Tuning a minibinder against a bacterial Nudix hydrolase domain-containing protein

Target sequence: MAKKSAGILLYRLKSSDIEILLVHPGGPFWAKRDPQAWSIPKGEYDAGEDAYSAALREFEEELGAPCPRAVPIDLGEIHYSSGKRLVAWAMAGDFDPHELRSNMFEMEWPPRSRRIQEFPEVDKAQWFAMAEARGKILPAQRPFLDRLAEQLRRGGHSAPR

Starting binder, 92 residues: KYDKEFDKAEKEGKLSKSIKVIFDFADEMLDKVFENPPKNLKEYLKQRAEILKEAKKVAKKIKKYAKGKARKEDLEVLLIYVAFVLKALDQQ

Predicted complex (target, then binder):
């Protein structure tokens, strides 16, 4: 059975641009990977947990701060080539990347060195303009960017007030 | 940053033959995953099988290079690195 994950695409509007908050995985295997290596904050959840609640929980676990309160935009689901699934919601809000507080994990590095080192699970958080985000984000997650842009465009056209 | 510690250990001759082969395997497989990611389940399964086939070749080398406790510990490192490569593939 394929595992399911849930995540938050945090966005903000800056001078008519859309900016996206992405996170970068920490540790020795990922440190040199930059293009196509960034993700929305996300994590796995069990069948008994509500996916949206899991997305909010994982946001706080990965960034060290609660997700900003906003009306969520349902971005639906994407599937990785492996068949694993990720559902996401977009939230309008702000986050200061300098305030990132990641959980740590331990591993022996270098291997067989007897040196146990701590590494952050998330080593960077950063705001990207939409065009830049497309090159940074894991390719399987790119549809979330497209869906957000479409939803915000529709919101602007359908805003009667 | 972390690569510098690994590079230093390699330059100083402190890495066993097993660890060098394991690292080279993981680095090569990760490069392939990012350069030519699978586009569907069929390609995913094919690439997964290729990664596991290459890992088995590395396991054979470890069994030649090390014995006893050292062999067991080297094989455990290989399993950890295989898991990282497969995780990268799973996210494509």
């Amino acid at each position: 059975m394929a595992k399911k994950s849930a995540g938050i695409l945090l966005y903000r509007l800056k001078s008519s641009d859309i900016e996206i908050l992405l996170v970068h995985p920490g540790g020795p295997f990922w440190a040199k990977r930059d293009p196509q290596a960034w993700s929305i904050p996300k994590g796995e959840y069990d069948a008994g947990e509500d996916a949206y609640s899991a997305a909010l929980r994982e946001f706080e676990e990965e960034l060290g701060a609660p997700c900003p309160r906003a009306v969520p935009i349902d971005l639906g689901e994407i599937h990785y080539s492996s068949g694993k699934r990720l559902v996401a919601w977009a939230m309008a809000g702000d986050f200061d990347p300098h305030e990132l507080r990641s959980n740590m994990f331990e591993m022996e590095w270098p291997p067989r060195s007897r040196r146990i080192q701590e590494f952050p699970e998330v080593d960077k958080a950063q705001w990207f303009a939409m065009a830049e985000a497309r090159g940074k984000i894991l390719p399987a997650q790119r549809p979330f960017l497209d869906r957000l842009a479409e939803q915000l465009r529709r919101g602007g056209h359908s805003a009667p007030r | 940053k972390y690569d510098k510690e690994f590079d230093k250990a390699e330059k100083e001759g402190k890495l066993s033959k097993s660890i060098k082969v394991i690292f080279d395997f993981a680095d090569e497989m990760l490069d392939k995953v990012f350069e030519n990611p699978p586009k569907n389940l069929k390609e995913y399964l094919k690439q997964r099988a290729e990664i596991l086939k290459e890992a088995k070749k590395v396991a054979k080398k470890i069994k030649k290079y090390a014995k006893g406790k050292a062999r067991k510990e080297d094989l455990e490192v290989l399993l950890i690195y295989v898991a990282f490569v497969l995780k990268a593939l799973d996210q494509q």

The site on the target was made mostly of loops. One stretch offered aromatic F29 and W30 beside positively charged K32 and R33, another carried W109, P111 and R112, and a third ran from Y80 to K84. The binder met them with four helices and the adjoining loops.

The structures and binding effects described here were all computed, so they are plausible estimates rather than measurements. At each step, a script mutated the best design so far, called the baseline.

Step 1. D31->Q + V77->M changed an aspartate that formed a salt bridge with target R33 and a valine that rested against target R112. For binding to the target, the pair was predicted to be detrimental. Q31 only grazed the target's R33, while M77 shifted to its P111, which binder Y81 no longer touched. The lost charge pairing or the longer side chain could have been responsible, and the baseline stayed as it was.

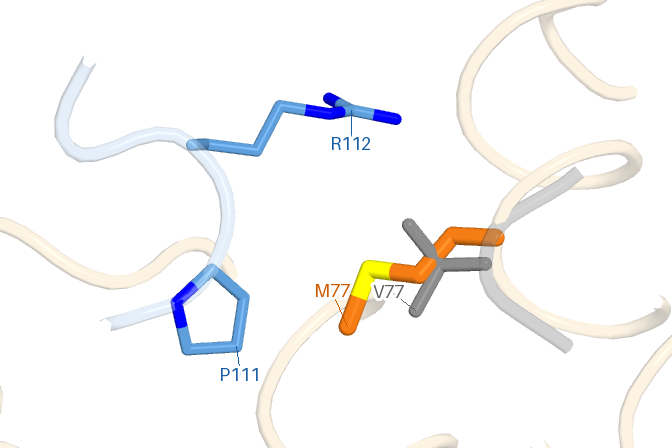
V77->M near target P111 and R112, with the old side chain in gray, the new one in orange and target residues in blue. Only one of the repeated predictions is pictured each time, with dashes for its possible hydrogen bonds; the discussion ignores those that don't recur across predictions.

Step 2. F34->Y + Y81->K altered two rings, the first lying against target W30 and R33, the second against target F29 and P111. What the pair produced, in the prediction, was weaker binding. Y34 gained a backbone hydrogen bond to target Q36 but left target W30, and K81 kept only target F29. Both gave up a nonpolar contact, a likely cost, and neither was kept.

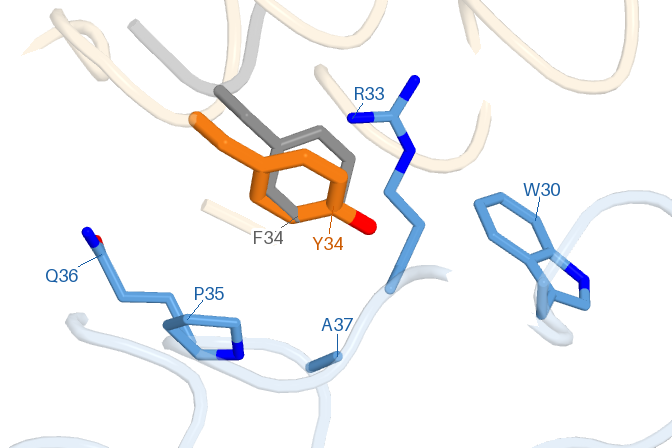
F34->Y with target W30, R33, P35, Q36 and A37.

Step 3. I19->Y replaced an isoleucine in the second helix that touched target P111 and R112. If this mutation were made, binding would be expected to suffer. The tyrosine reached only the proline, and binder Y2 and E5 lost their hydrogen bonds to target W109 and Q117, respectively. Despite a few new contacts, the bulkier ring seemed to unsettle the fit along this loop, and I19 stayed.

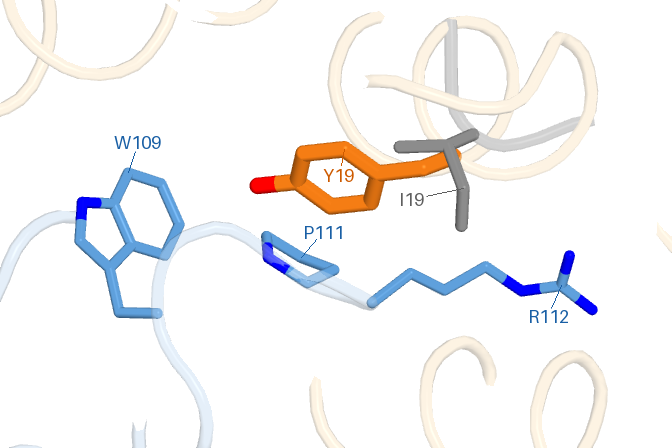
I19->Y with target W109, P111 and R112.

Step 4. F34->V put a small, branched side chain in place of the ring lying on target W30 and R33. Predicted binding after this mutation: improved, tentatively. Unlike the earlier tyrosine, valine held on to target W30 while making the backbone hydrogen bond to target Q36. Binder D27 and L30 also gained contacts with target R33, suggesting that less bulk let the helix settle closer. This design became the baseline.

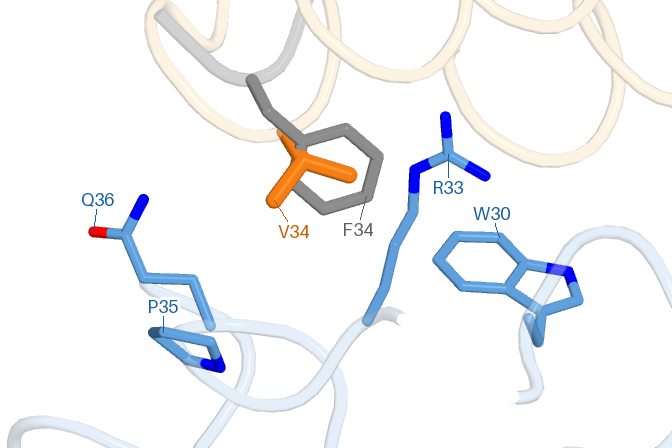
F34->V with target W30, R33, P35 and Q36.

Step 5. Y2->R + L30->I changed a tyrosine nestled among target G27, P28, A31, W109 and F119, with a backbone hydrogen bond to that tryptophan, and a leucine touching target F29 and R33. For binding, the combination was computed to be detrimental, and it was dropped. R2 found no lasting partner, whereas I30 kept both of leucine's. Losing a ring that spanned two target loops was the obvious suspect, though the mutations were not separated.

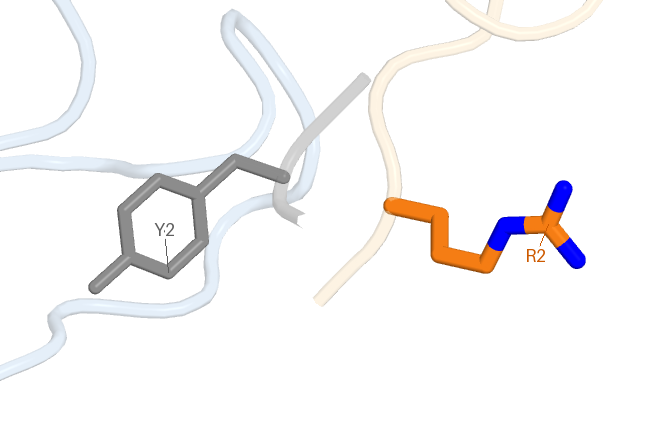
Y2->R, with the old binder laid onto the new pose and no target residue near enough to draw.

Step 6. I19->F + D31->E revisited the isoleucine beside target P111 and R112 and the aspartate paired with target R33. What they produced was much weaker predicted binding, so the baseline held. F19 lost target R112, as tyrosine had, and the same hydrogen bonds from the binder's first helix disappeared. E31 kept its charge yet hardly reached target R33, hinting that this salt bridge depended on side chain length too.

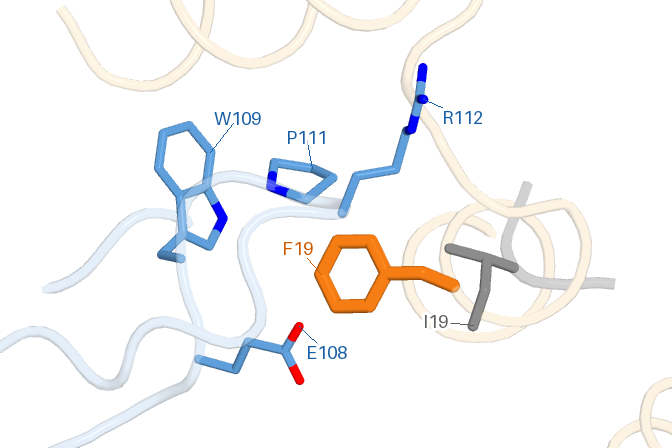
I19->F with target E108, W109, P111 and R112.

Step 7. Y81->F removed the hydroxyl from a ring that sat against target F29 and P111. If this mutation were made, binding would probably be untouched, according to the prediction. Phenylalanine preserved both contacts, which suggested that the ring did the work and the hydroxyl added little. The baseline retained tyrosine.

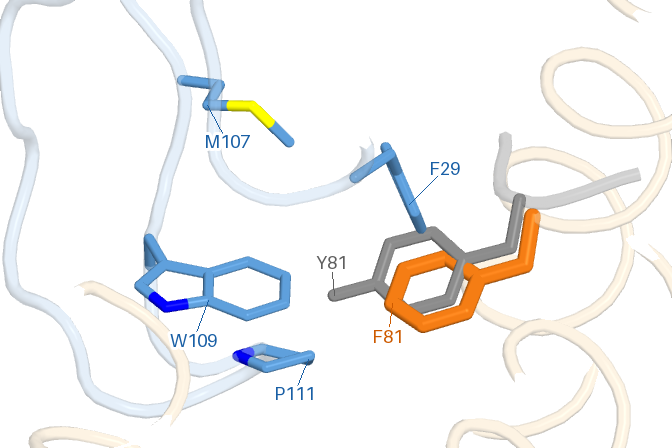
Y81->F with target F29, M107, W109 and P111.

Step 8. I80->K + Q92->D changed an isoleucine with no stable target contact and the binder's last residue, which brushed target Y80, S81 and L138 through A140. Modelled binding after the pair: improved, tentatively. K80 also found no steady partner, but D92 formed salt bridges with target K42 and K84, despite lying near the negatively charged target E44. Those bridges offered the simplest explanation, although an indirect contribution from K80 could not be excluded. Both mutations entered the baseline.

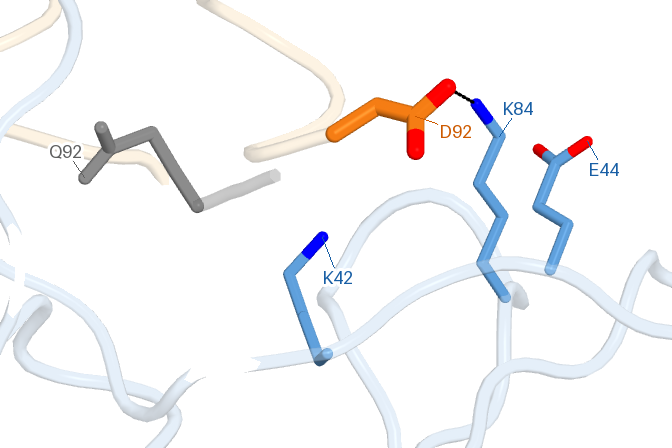
Q92->D with target K42, E44 and K84, the old binder laid onto the new pose.

Step 9. D74->Y exchanged an aspartate in the fourth helix, salt-bridged to target R112, for a neutral ring. For binding to the target, this was predicted to be strongly detrimental. Y74 made no consistent contact, and binder E73 and V77 stopped resting against that arginine. The aspartate had probably held the long, flexible side chain in place for its neighbors, and it remained in the baseline.

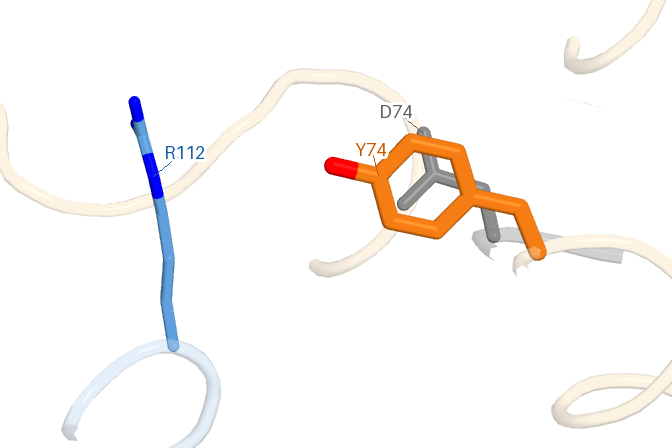
D74->Y with target R112.

Step 10. P38->T replaced a loop proline that both touched target S81 and made a backbone hydrogen bond to it. What this produced was far weaker computed binding, and it was discarded. The variant could not be placed reliably on the target, leaving no new contacts to interpret. Proline restricts the backbone, so it may have kept the binder's loop in a shape that suited the site.

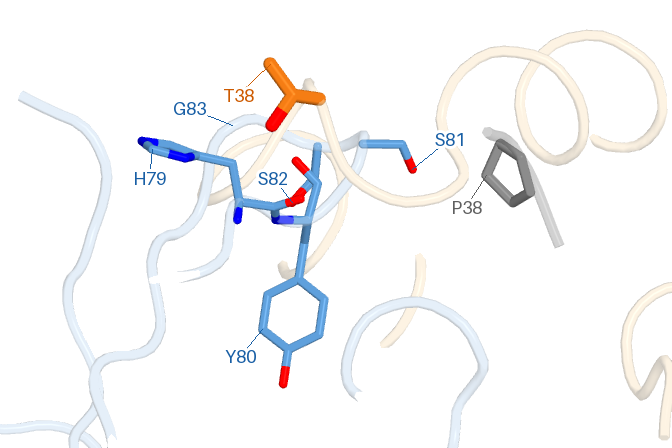
P38->T with target H79 through G83, the variant laid onto the earlier design's pose.

Step 11. E5->K reversed the charge of a glutamate that had a salt bridge to target R115 and a hydrogen bond to target Q117. If this swap were made, binding would be expected to weaken. The lysine lost both interactions and put a positive charge close to the arginine. Attraction had likely become repulsion, and E5 was retained.

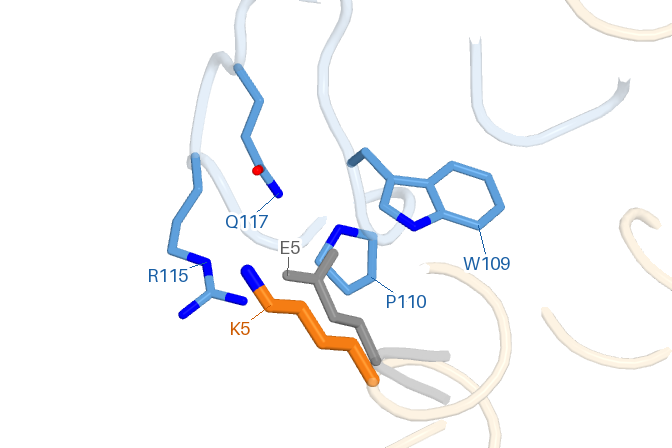
E5->K with target W109, P110, R115 and Q117.

Step 12. F6->H + L15->W changed a phenylalanine pressed against target W109 and P111 and a loop leucine that skimmed target P110. Predicted binding after the pair: sharply reduced, tentatively. H6 had no stable contact, W15 only brushed target P111 and R112, and binder Y2 lost its hold on target A31 and W109. The more polar histidine may have broken up an aromatic cluster, though tryptophan's bulk could also have interfered. Neither was carried forward.

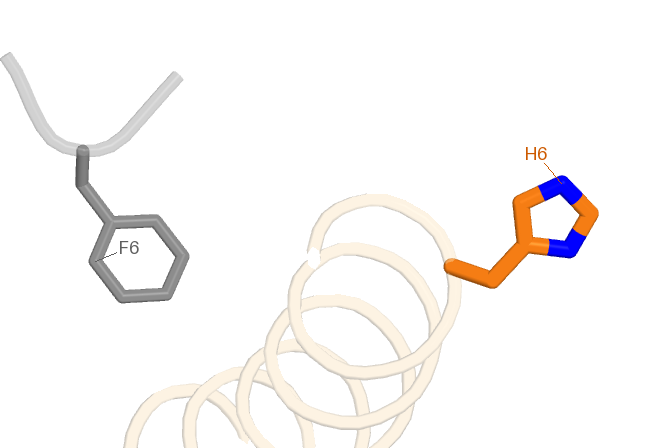
F6->H, with the old binder laid onto the new pose and no target residue near enough to draw.

Step 13. Q91->F replaced a glutamine in the binder's tail that leaned on target Y80. For binding, the mutation was modelled as neutral. The ring touched target Y80 and K84, and binder D90 regained a backbone hydrogen bond to target S82, but binder D92 lost its bridge to target K42. Gains and losses may have cancelled, and the baseline did not change.

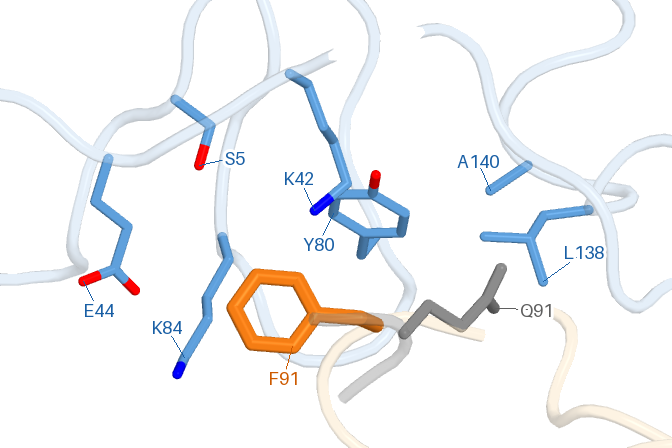
Q91->F with target residues including K42, E44, Y80 and K84.

Step 14. A70->D + F84->I changed an alanine that just reached target R112 and a phenylalanine lying on target F29 and W30. What the pair produced was tighter predicted binding. D70 formed a salt bridge with the arginine, joining binder E73 and D74 around it, while I84 kept only target F29. The added charge pairing was a plausible cause, but the smaller residue at 84 might have helped too. Both joined the baseline.

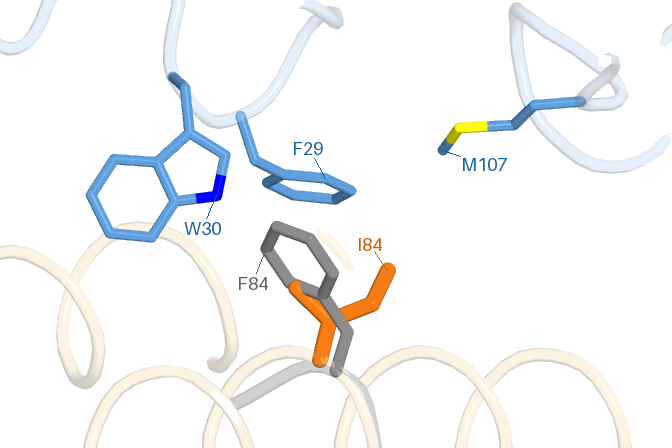
F84->I with target F29, W30 and M107.

Step 15. L41->K + Q91->D altered a leucine in glancing contact with target S81 and the glutamine beside target Y80. If both were made, binding would be expected to stay about the same. K41 hydrogen-bonded to the backbone of target S82, and D91 formed a salt bridge with target K84, while binder D90 lost its own. The bridge had apparently just changed hands, and the pair was not adopted.

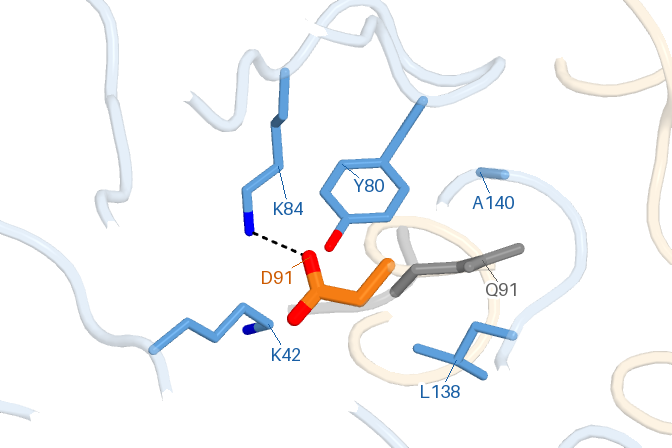
Q91->D with target K42, Y80, K84, L138 and A140.

Step 16. L30->V shortened the leucine that lay against target F29 and R33. Computed binding after this mutation: greatly reduced, tentatively. Valine kept both partners and added target W30, while binder E35 lost a backbone hydrogen bond to target Q36. These contacts did not explain so large a drop. Valine, like the isoleucine tried here earlier, branches close to the backbone and may have suited the helix less well. L30 stayed.

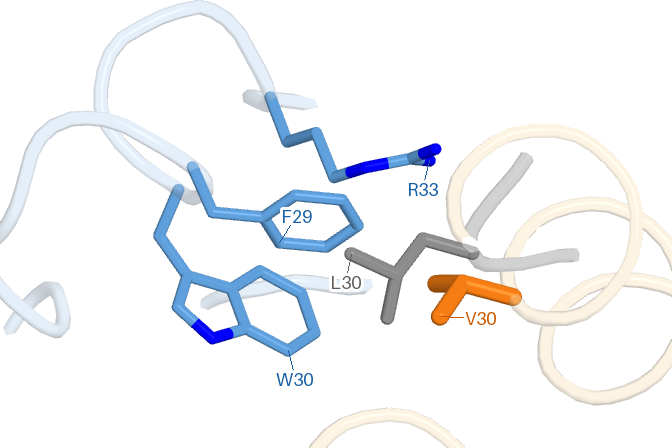
L30->V with target F29, W30 and R33.

The best design overall came from step 14 and carried F34->V + A70->D + I80->K + F84->I + Q92->D. It was predicted to bind far better than the starting binder, with a confidently modelled interface.

Final sequence: KYDKEFDKAEKEGKLSKSIKVIFDFADEMLDKVVENPPKNLKEYLKQRAEILKEAKKVAKKIKKYAKGKDRKEDLEVLLKYVAIVLKALDQD

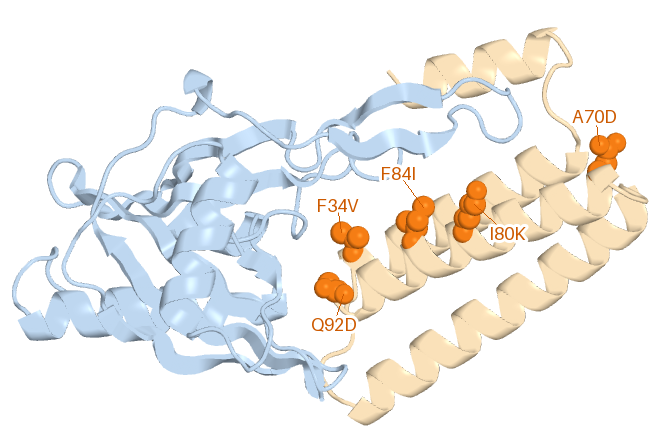
The whole final complex, with the target in pale blue, the binder in pale orange and side chains that differ from the start as orange spheres.

What the predictions favored for this target was a nonpolar center bordered by acidic side chains. On the binder, that center included aromatic Y2 and F6 against target W109, compact I19 by target P111, and leucine at 30 and either tyrosine or phenylalanine at 81 against target F29. Valine was preferred to a ring at binder position 34, beside target W30, and proline to threonine at 38, beside target S81.

Around that center, the favored designs met the target's positive charges: binder E5 with target R115, binder D27 and D31 with target K32 and R33, binder D70, E73 and D74 with target R112, and binder D90 and D92 with target K84. Binder position 91 appeared tolerant of quite different side chains.

The clearest things to avoid, each tested alone, were tyrosine at binder position 19 or 74, lysine at 5, valine at 30 and threonine at 38. Paired mutations also argued, less directly, against replacing the binder's Y2, F6 or D31, or giving up its ring at 81.